# Designing a minibinder for NAD(P)H-dependent oxidoreductase subunit E

Target, subunit E from Acidobacteriota: MGHRAARRGHAPVLGRHGLRRPDRRRVRLRLEEGRTRTRHQDCASRGGQSPVSQSPPAGFQLPAEVIEKVASLRSRYPSEEALLLPALHLAQKAAGGWLSHDVIAAVADLLGLPASKVAGVVSFYDMFHEQPVGRHRVRLCTNLSCQLRGADELAALLRRELGVDAGEVTPDGRCSWVEFECLGSCDTAPMAMIDEDYHENLTPDRLLQTVRRLD

Starting binder: GKMSRKERIEDAYLDFFPRQYERYERFMKEVAKNILSYAEARREFRRMFNREYREFKRELKNQ

Computed backbone of the complex, before any changes:
């Protein structure tokens, strides 16, 4: 059980925030057990260097070309935080399309940022995947407008055609699918994003035809 | 001088990624101020990002 503690605290807040800088903040308060976090302080300032940063976990090291590309971008960006997105983008591609804990730790070490900060950024951007995904990713909208226009039938079709539930990858690695919330309207419903393309006003036949062409 | 297609794509990412990180920080400030919950901020951010990333990638293909 450590996860009960985690439920309370994520106050990332900046927490780390909150504050500190030379920064103030610190390092301060109560963040772990009853409330918060993690220290805070904790992960990011464990008194110096993390063993993980010196000896990457078995199974993944960033390729030299990723390290060199990030280094070449550094002079064109104002801070290490500004490099997070390109670094994560390159690392995800090099790691087979998703960002495991080990890959996140490697990027954090490369940029000198706390792993918790990097993980927080990963969780906010739909382009970054924390679980394996297929070569083709289908995101089916299940907002109310799409449900009123038959999104549940399309979800059942995907489950039958691909043979996996939402969140899973086909055994051959070709596809995965998830539900998501789009900004669609009645005029576009039901819709899905397939890779980066919008497919609006879908019918079962058009969805099936499209999915079967994905290689 | 005239840039190659690869260089134009790289320059486009140099503009796109910093703007998206600044937007992330703005959303996190709204969470810290209790204007949005974390879940609301993440949902709204992802909706906006998906639309902008799609348009960005379409523009890259047209290069």
């Amino acid at each position: 059980m450590g996860h009960r503690a985690a439920r309370r605290g994520h106050a990332p807040v900046l927490g780390r925030h909150g504050l500190r800088r030379p920064d103030r903040r610190r390092v301060r308060l109560r963040l772990e057990e009853g409330r918060t976090r993690t220290r805070h302080q904790d992960c990011a300032s464990r008194g110096g260097q993390s063993p993980v940063s010196q000896s990457p976990p078995a199974g993944f090291q960033l390729p030299a070309e990723v390290i060199e590309k990030v280094a070449s971008l550094r002079s064109r960006y104002p801070s290490e935080e500004a490099l997070l997105l390109p670094a994560l983008h390159l690392a995800q591609k090099a790691a087979g399309g998703w960002l495991s804990h080990d890959v996140i730790a490697a990027v954090a070490d490369l940029l000198g940022l706390p792993a918790s900060k990097v993980a927080g950024v990963v969780s906010f951007y739909d382009m970054f995947h924390e679980q394996p995904v297929g070569r083709h990713r289908v995101r089916l909208c299940t907002n109310l407008s799409c449900q009123l226009r038959g999104a549940d039938e399309l979800a059942a079709l995907l489950r039958r055609e691909l043979g996996v539930d939402a969140g899973e990858v086909t055994p051959d690695g070709r596809c995965s699918w998830v539900e998501f919330e789009c900004l669609g309207s009645c005029d576009t419903a039901p819709m899905a994003m397939i890779d980066e393309d919008y497919h609006e006003n879908l019918t079962p036949d058009r969805l099936l035809q499209t999915v079967r062409r994905l290689d | 001088g005239k840039m190659s297609r690869k260089e134009r794509i790289e320059d486009a990412y140099l503009d796109f990624f910093p703007r998206q990180y600044e937007r992330y920080e703005r959303f996190m400030k709204e969470v810290a101020k209790n204007i949005l919950s974390y879940a609301e901020a993440r949902r709204e951010f992802r909706r906006m990002f998906n639309r902008e990333y799609r348009e960005f990638k379409r523009e890259l293909k047209n290069q």

All structures and effects on binding here are a model's predictions, not measurements.

## Trial 1: A41N and R54I

On the binder's second helix, Ala41 grazes target Phe124 and Arg54 rests on target Tyr198. True or false: A41N with R54I would cost the binder some binding.

Prediction: False; binding is about the same, so the starting design remains the current lead. Asn41 finds no steady partner, while Ile54 settles on target Met193 as the binder shifts. One packing contact may simply replace another.

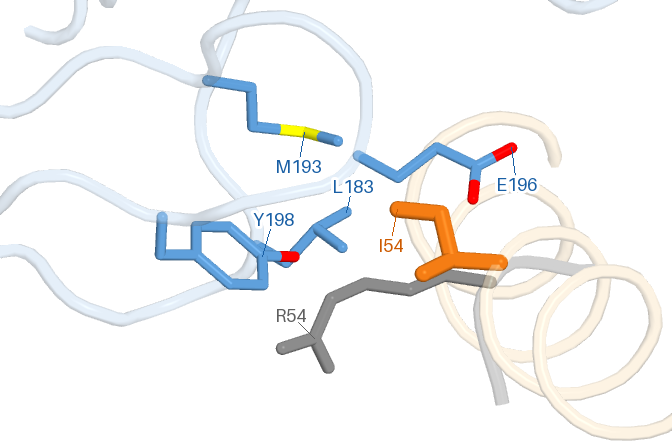
R54I near target Met193 and Tyr198, with the old binder laid onto the new pose (old side chain gray, new orange, target blue). Throughout, dashed lines are the polar contacts of just the one model drawn; the text follows the consensus of the predictions, so the two can differ.

## Trial 2: Y13R and N62K

Tyr13, on the binder's first helix, brushes target Tyr77 and His89; Asn62, near the binder's end, has no steady contact. Would this variant hurt the binder's grip?

Prediction: Yes, it would weaken binding, and the lead stands. Neither new side chain engages the target, and binder Asn50 stops packing on target Asp126. Losing the aromatic ring may matter, but the changes are not separated.

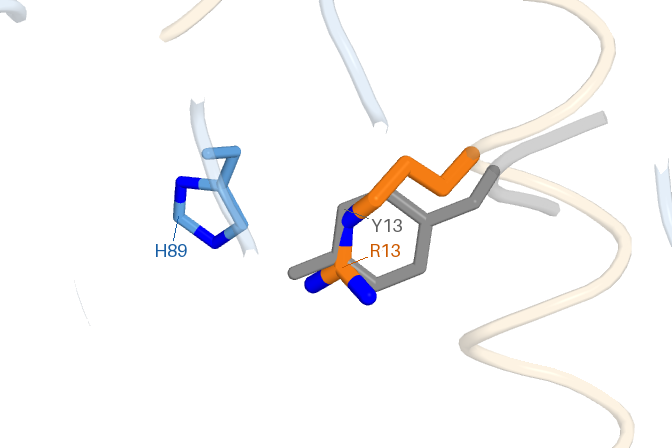
Y13R beside target His89.

## Trial 3: F17W

Phe17, on the binder's first helix, lies against target Leu85, Pro86, His89 and Met127. Does F17W tend to improve or spoil binding?

Prediction: It tends to improve it, and this variant becomes the current lead. Trp17 keeps target Leu85, Pro86 and Met127 and reaches Tyr77 in place of His89. The larger ring probably covers this mostly hydrophobic patch more fully.

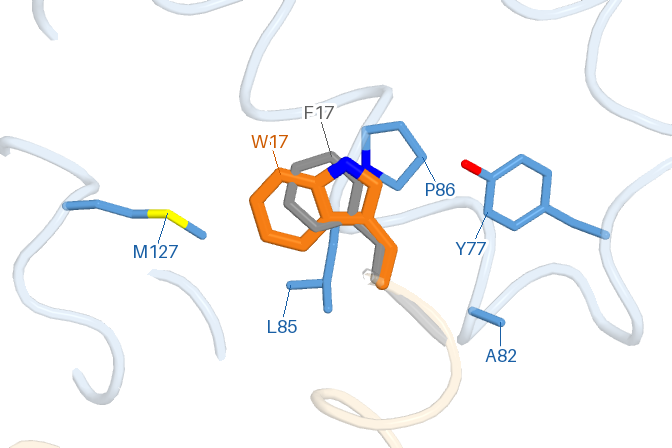
F17W among target Tyr77, Leu85, Pro86 and Met127, with the old binder laid onto the new pose.

## Trial 4: P18A and Y24Q

In the binder's first helix, Pro18 touches target Tyr77, Pro78 and Ala82, while Tyr24 touches target Val121, Phe124 and Tyr125. Do these changes compromise binding relative to the current lead?

Prediction: No, they are an improvement, and both join F17W in the new lead. Ala18 fits against target Tyr77 and Pro86. Gln24 keeps the tyrosine's partners and adds a hydrogen bond to target Tyr125. That bond may help, as may removing a proline, which disrupts a helix's backbone hydrogen bonding; neither change can be credited alone.

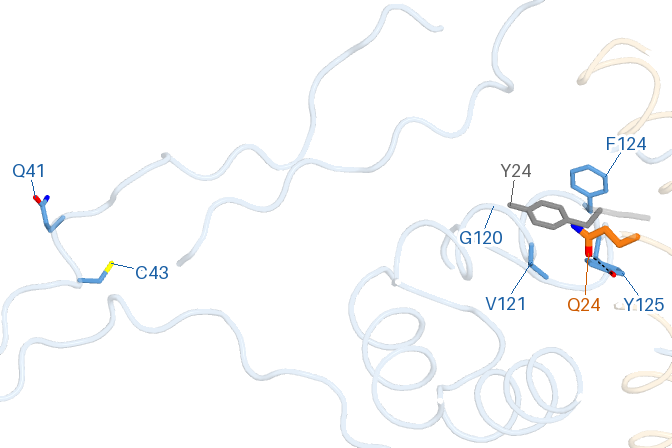
Y24Q near target Val121, Phe124 and Tyr125.

## Trial 5: W17F and L36M

Binder Trp17 now packs against target Leu85, Pro86, His89, Tyr125, Met127 and Phe128, and hydrogen-bonds to His89. Leu36, in the binder's loop, has no steady contact. How do these changes affect the thermodynamic favourability of binding?

Prediction: It goes down, so the lead is kept. Met36 stays clear of the target. Phe17 loses target Tyr125 and Phe128 and lacks an indole NH to offer His89, making it the likelier cause, in agreement with trial 3.

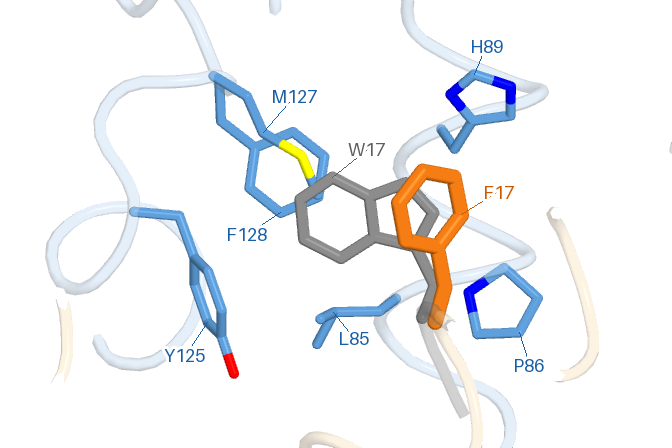
W17F among target Leu85, Pro86, His89, Tyr125, Met127 and Phe128.

## Trial 6: D15G and R51K

Asp15, on the binder's first helix, hydrogen-bonds to target Tyr77; Arg51, on the second, leans on target Leu183. Indicate whether this pair raises, lowers or preserves binding.

Prediction: It lowers it sharply, and the lead stands. Gly15 loses the hydrogen bond, and Lys51 only skims target Leu183. Glycine also tends to loosen helices, so either change could contribute.

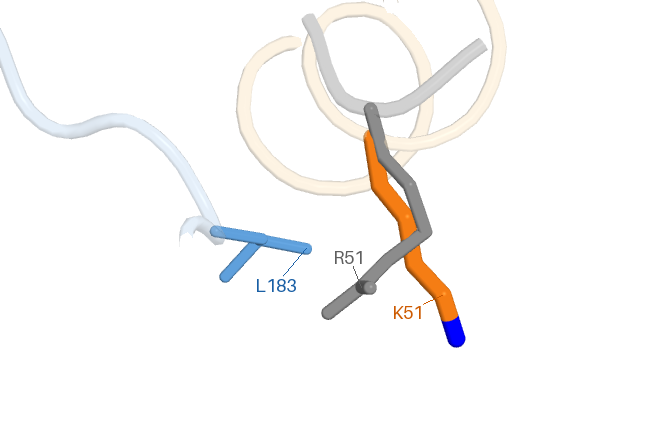
R51K beside target Leu183.

## Trial 7: R46K

Arg46, on the binder's second helix, hydrogen-bonds to the backbone of target Ser123, packs on Phe124 and Asp126, and forms a salt bridge with Asp126. True or false: R46K would cost some binding.

Prediction: True, much binding is lost, and Arg46 stays. Lys46 keeps the salt bridge but loses the bond to target Ser123. Charge alone seems insufficient: arginine's broad guanidinium group can span backbone and carboxylate more readily than lysine's amine.

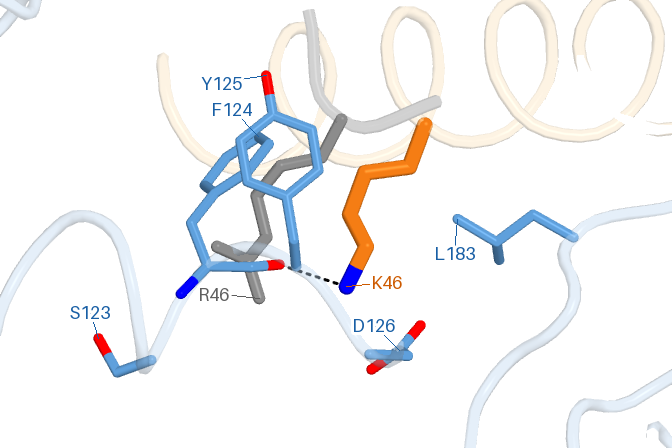
R46K near target Ser123, Phe124, Asp126 and Leu183.

## Trial 8: Y13K and R54I

Binder Tyr13 now rests on target His89. Binder Arg54 packs on target Tyr198, shares a backbone hydrogen bond with it and forms a salt bridge with Glu200. Would this variant hurt the binder's grip?

Prediction: Yes, it would weaken binding greatly; the lead is unchanged. Lys13 leaves target His89 to pair with Glu196, and Ile54 moves to target Cys182 and Met193. R54I appeared tolerable in trial 1, which casts suspicion on Y13K, although Arg54 now has more to lose.

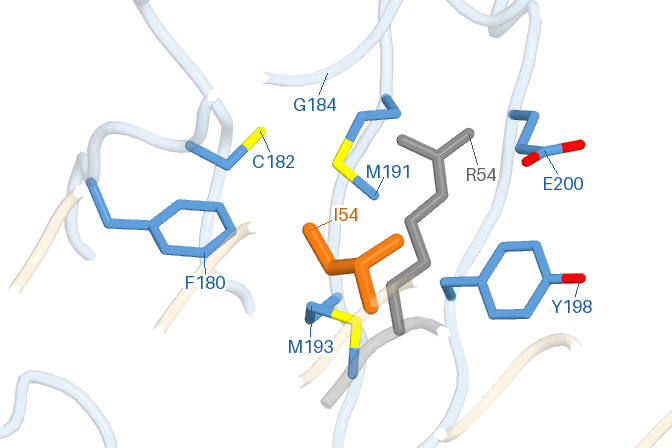
R54I near target Cys182, Met193, Tyr198 and Glu200.

## Trial 9: L36M

Leu36 lies between the binder's helices, with no steady target contact. Does L36M alone tend to improve or spoil binding?

Prediction: It seems to do neither, so the lead stays. Met36 also remains outside the interface. This points to W17F as the source of the loss in trial 5.

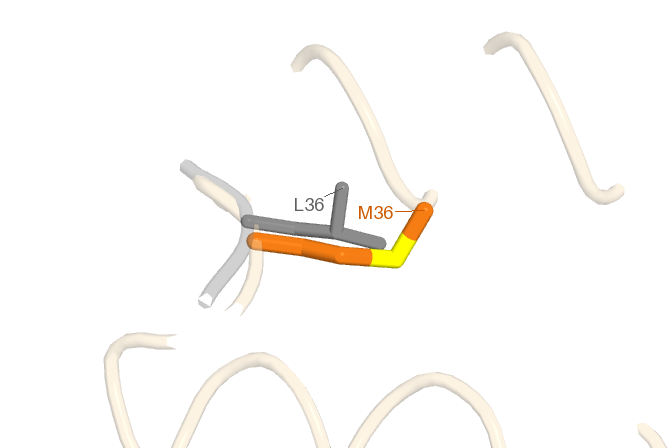
L36M, with no target residue close enough to draw.

## Trial 10: Q20F and M28I

Along the binder's first helix, Gln20 packs on target Tyr125 and Met28 on target Phe124. Do these changes compromise binding relative to the current lead?

Prediction: Yes, severely, and both are discarded. The model cannot place this variant reliably, so its contacts are unknown. A bulky ring at 20 or a β-branched side chain at 28 might fit poorly, but that is conjecture.

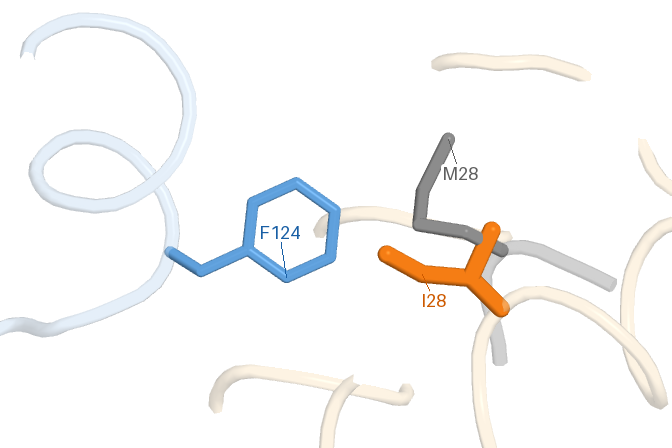
M28I beside target Phe124, with the variant laid onto the earlier design's pose.

## Trial 11: E10K and Y13R

On the binder's first helix, Glu10 lightly touches target Leu90, and Tyr13 lies on target His89. How do these changes affect the thermodynamic favourability of binding?

Prediction: It goes down, and the lead stands. Lys10 has no steady partner, while Arg13 trades target His89 for a salt bridge with Glu196. Every variant with a positive residue at 13 has fared worse, suggesting that the ring is preferable, though each carries another change.

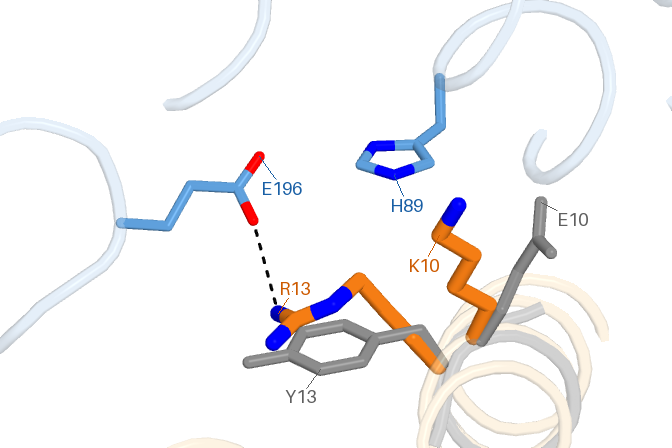
Y13R and E10K with target His89 and Glu196, the old binder laid onto the new pose.

## Trial 12: Y53R

Tyr53, on the binder's second helix, packs against target Met127 and Met193 and hydrogen-bonds to Glu196. Indicate whether Y53R raises, lowers or preserves binding.

Prediction: It lowers it, so Tyr53 stays. Arg53 keeps target Met127, forms a salt bridge with Glu196, and hydrogen-bonds to that residue's backbone and to Tyr198, but loses Met193. Exposed polar bonds, which compete with water, probably cannot replace a ring packed against methionines.

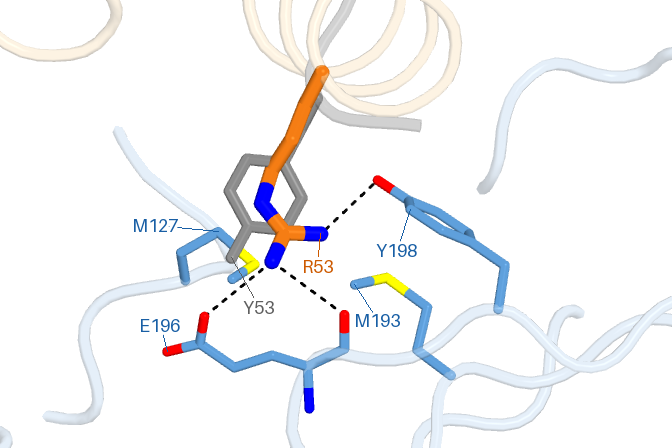
Y53R among target Met127, Met193, Glu196 and Tyr198.

## Trial 13: R47E

Arg47, on the binder's second helix, packs on target Glu181 and Leu183 and forms a salt bridge with Glu181. True or false: reversing its charge would cost some binding.

Prediction: False; binding is roughly retained, and the lead stays. Glu47 makes no steady contact, so the salt bridge apparently contributes little, perhaps because it lies at the solvated edge of the interface.

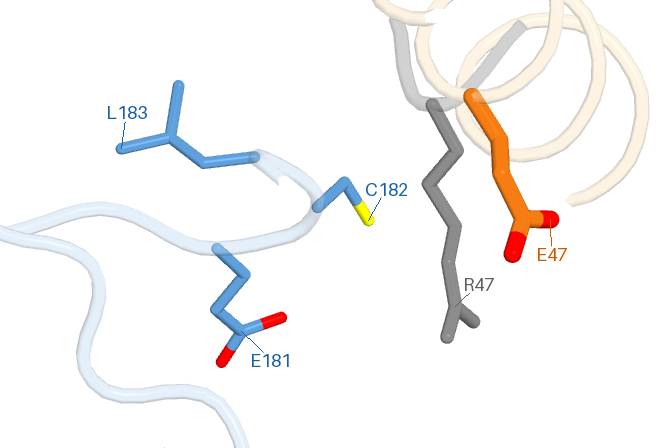
R47E near target Glu181, Cys182 and Leu183.

## Trial 14: D15L and A18M

On the binder's first helix, Asp15 hydrogen-bonds to target Tyr77, and Ala18 sits against target Tyr77 and Pro86. Would this variant hurt the binder's grip?

Prediction: Yes, it would weaken binding greatly, and the lead is kept. Leu15 has no steady contact, Met18 lies on target Ala82 instead, and binder Leu14 loses target Lys69 and Leu90. Methionine may crowd the site, and the Asp15 hydrogen bond disappears as in trial 6; either could be responsible.

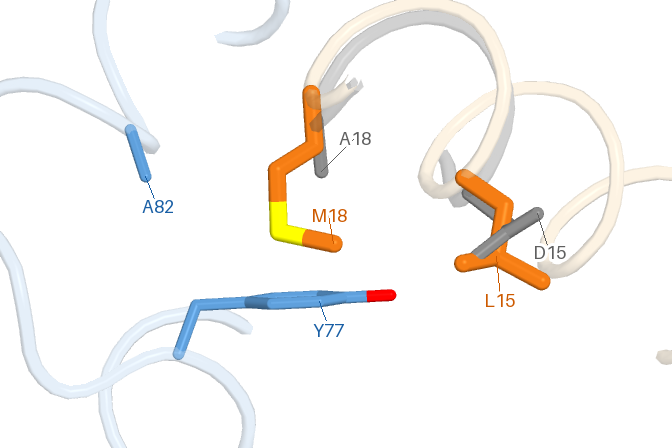
A18M and D15L near target Tyr77 and Ala82, with the old binder laid onto the new pose.

## Trial 15: Q24M and F49Y

Binder Gln24 packs on target Val121, Phe124 and Tyr125, hydrogen-bonding to the last. Phe49, on the binder's second helix, lies against target Tyr125 and Met127. Does this pair tend to improve or spoil binding?

Prediction: It tends to spoil it, so the lead stands. Met24 gains target Leu85 but loses Tyr125. Tyr49 keeps its packing and hydrogen-bonds to target Tyr125, while binder Trp17 loses target Tyr125 and Met127. Either change might disturb this cluster.

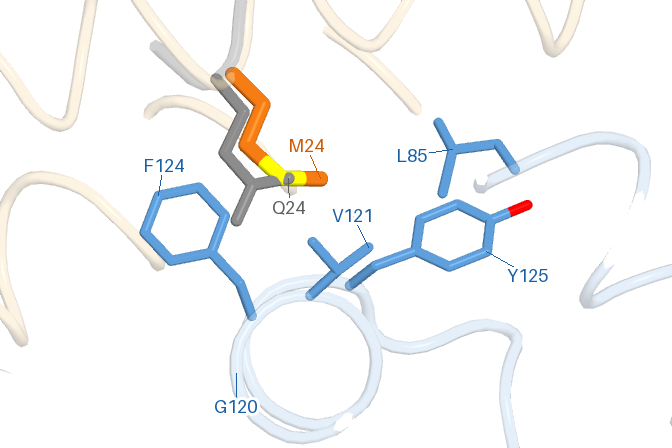
Q24M near target Leu85, Val121, Phe124 and Tyr125.

## Trial 16: F49E

Binder Phe49 presses its ring against target Tyr125 and Met127. Does F49E compromise binding relative to the current lead?

Prediction: Yes, severely, and Phe49 stays. Glu49 packs on and hydrogen-bonds to target Tyr125 but loses Met127, and binder Trp17 comes away from target Pro86 and His89. A carboxylate is probably costly to bury in this hydrophobic spot.

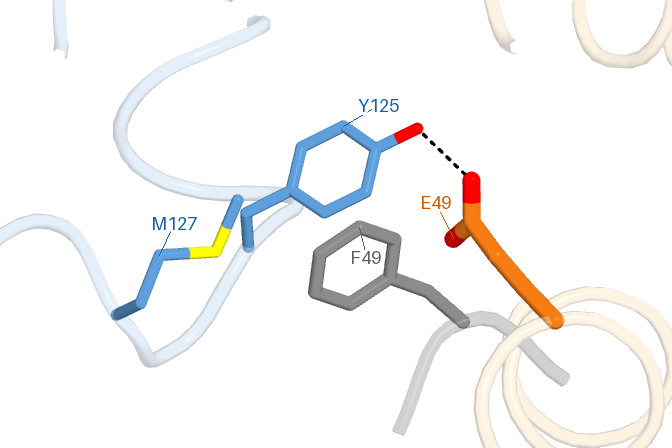
F49E beside target Tyr125 and Met127.

## Trial 17: F49N

Here the same binder ring, on target Tyr125 and Met127, gives way to a small, neutral amide. How does F49N affect the thermodynamic favourability of binding?

Prediction: It drops steeply, and the lead is unchanged. Asn49 touches target Tyr125 but not Met127. Charge is therefore unlikely to be the whole problem in trial 16; the site seems to need a large nonpolar surface.

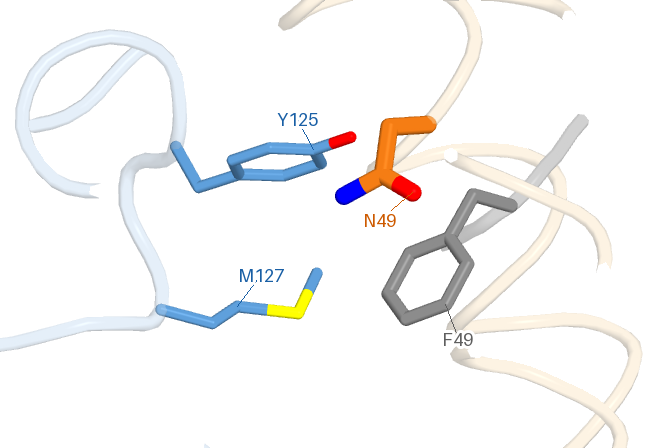
F49N beside target Tyr125 and Met127.

## Trial 18: A41T

Ala41, on the binder's second helix, only just reaches target Phe124. Indicate whether A41T raises, lowers or preserves binding.

Prediction: It lowers it sharply, so Ala41 stays. Thr41 has no steady contact, and binder Arg42 loses its hydrogen bond to the backbone of target Ser123. The contacts hardly explain so large a drop. Since asparagine appeared tolerable in trial 1, threonine's β-branching may be what unsettles the helix.

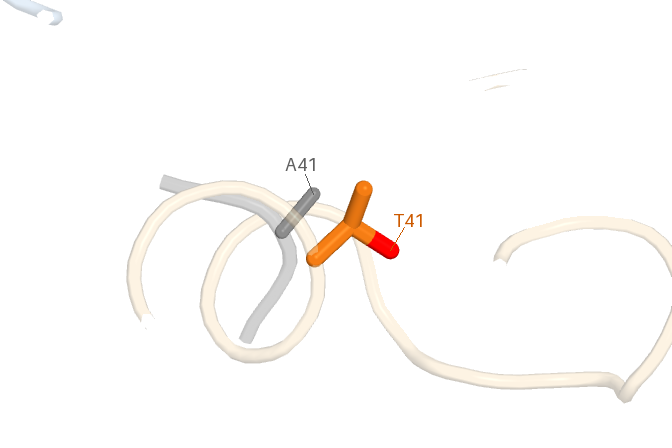
A41T, with no target residue close enough to draw.

## The best design

The best design is the lead from trial 4, carrying F17W, P18A and Y24Q. It is predicted to bind far better than the starting binder, with a confidently modelled interface.

Final binder: GKMSRKERIEDAYLDFWARQYERQERFMKEVAKNILSYAEARREFRRMFNREYREFKRELKNQ

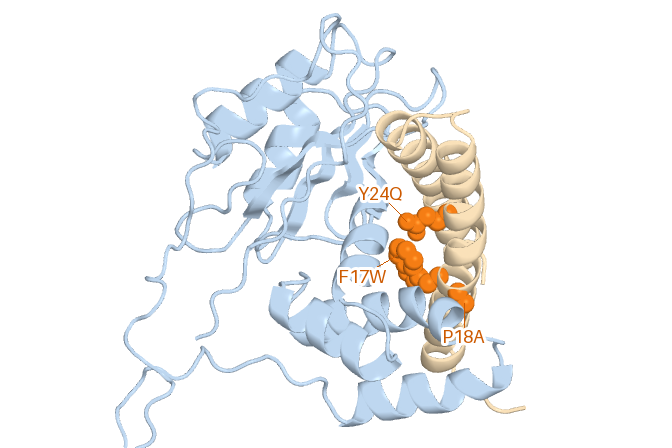
The final complex, with the target pale blue, the binder pale orange and the changed side chains as orange spheres.

## What this target wants from a binder

The predictions favor aromatic side chains around target Met127: tryptophan at binder position 17, which also reaches target Leu85, Pro86 and His89; phenylalanine at 49, against target Tyr125; and tyrosine at 53, against target Met193. They also favor arginine at binder position 46, linking the backbone of target Ser123 to Asp126.

Evidence from paired changes is less certain. It supports keeping the binder's Tyr13 on target His89, Asp15 and a small Ala18 by target Tyr77, and Gln24 bonded to target Tyr125. Binder positions 36 and 47 appear more forgiving.

The predictions argue against trading those rings for charged or small polar residues, even when new polar bonds form. They also disfavor lysine at binder position 46, threonine at 41, and Q20F combined with M28I.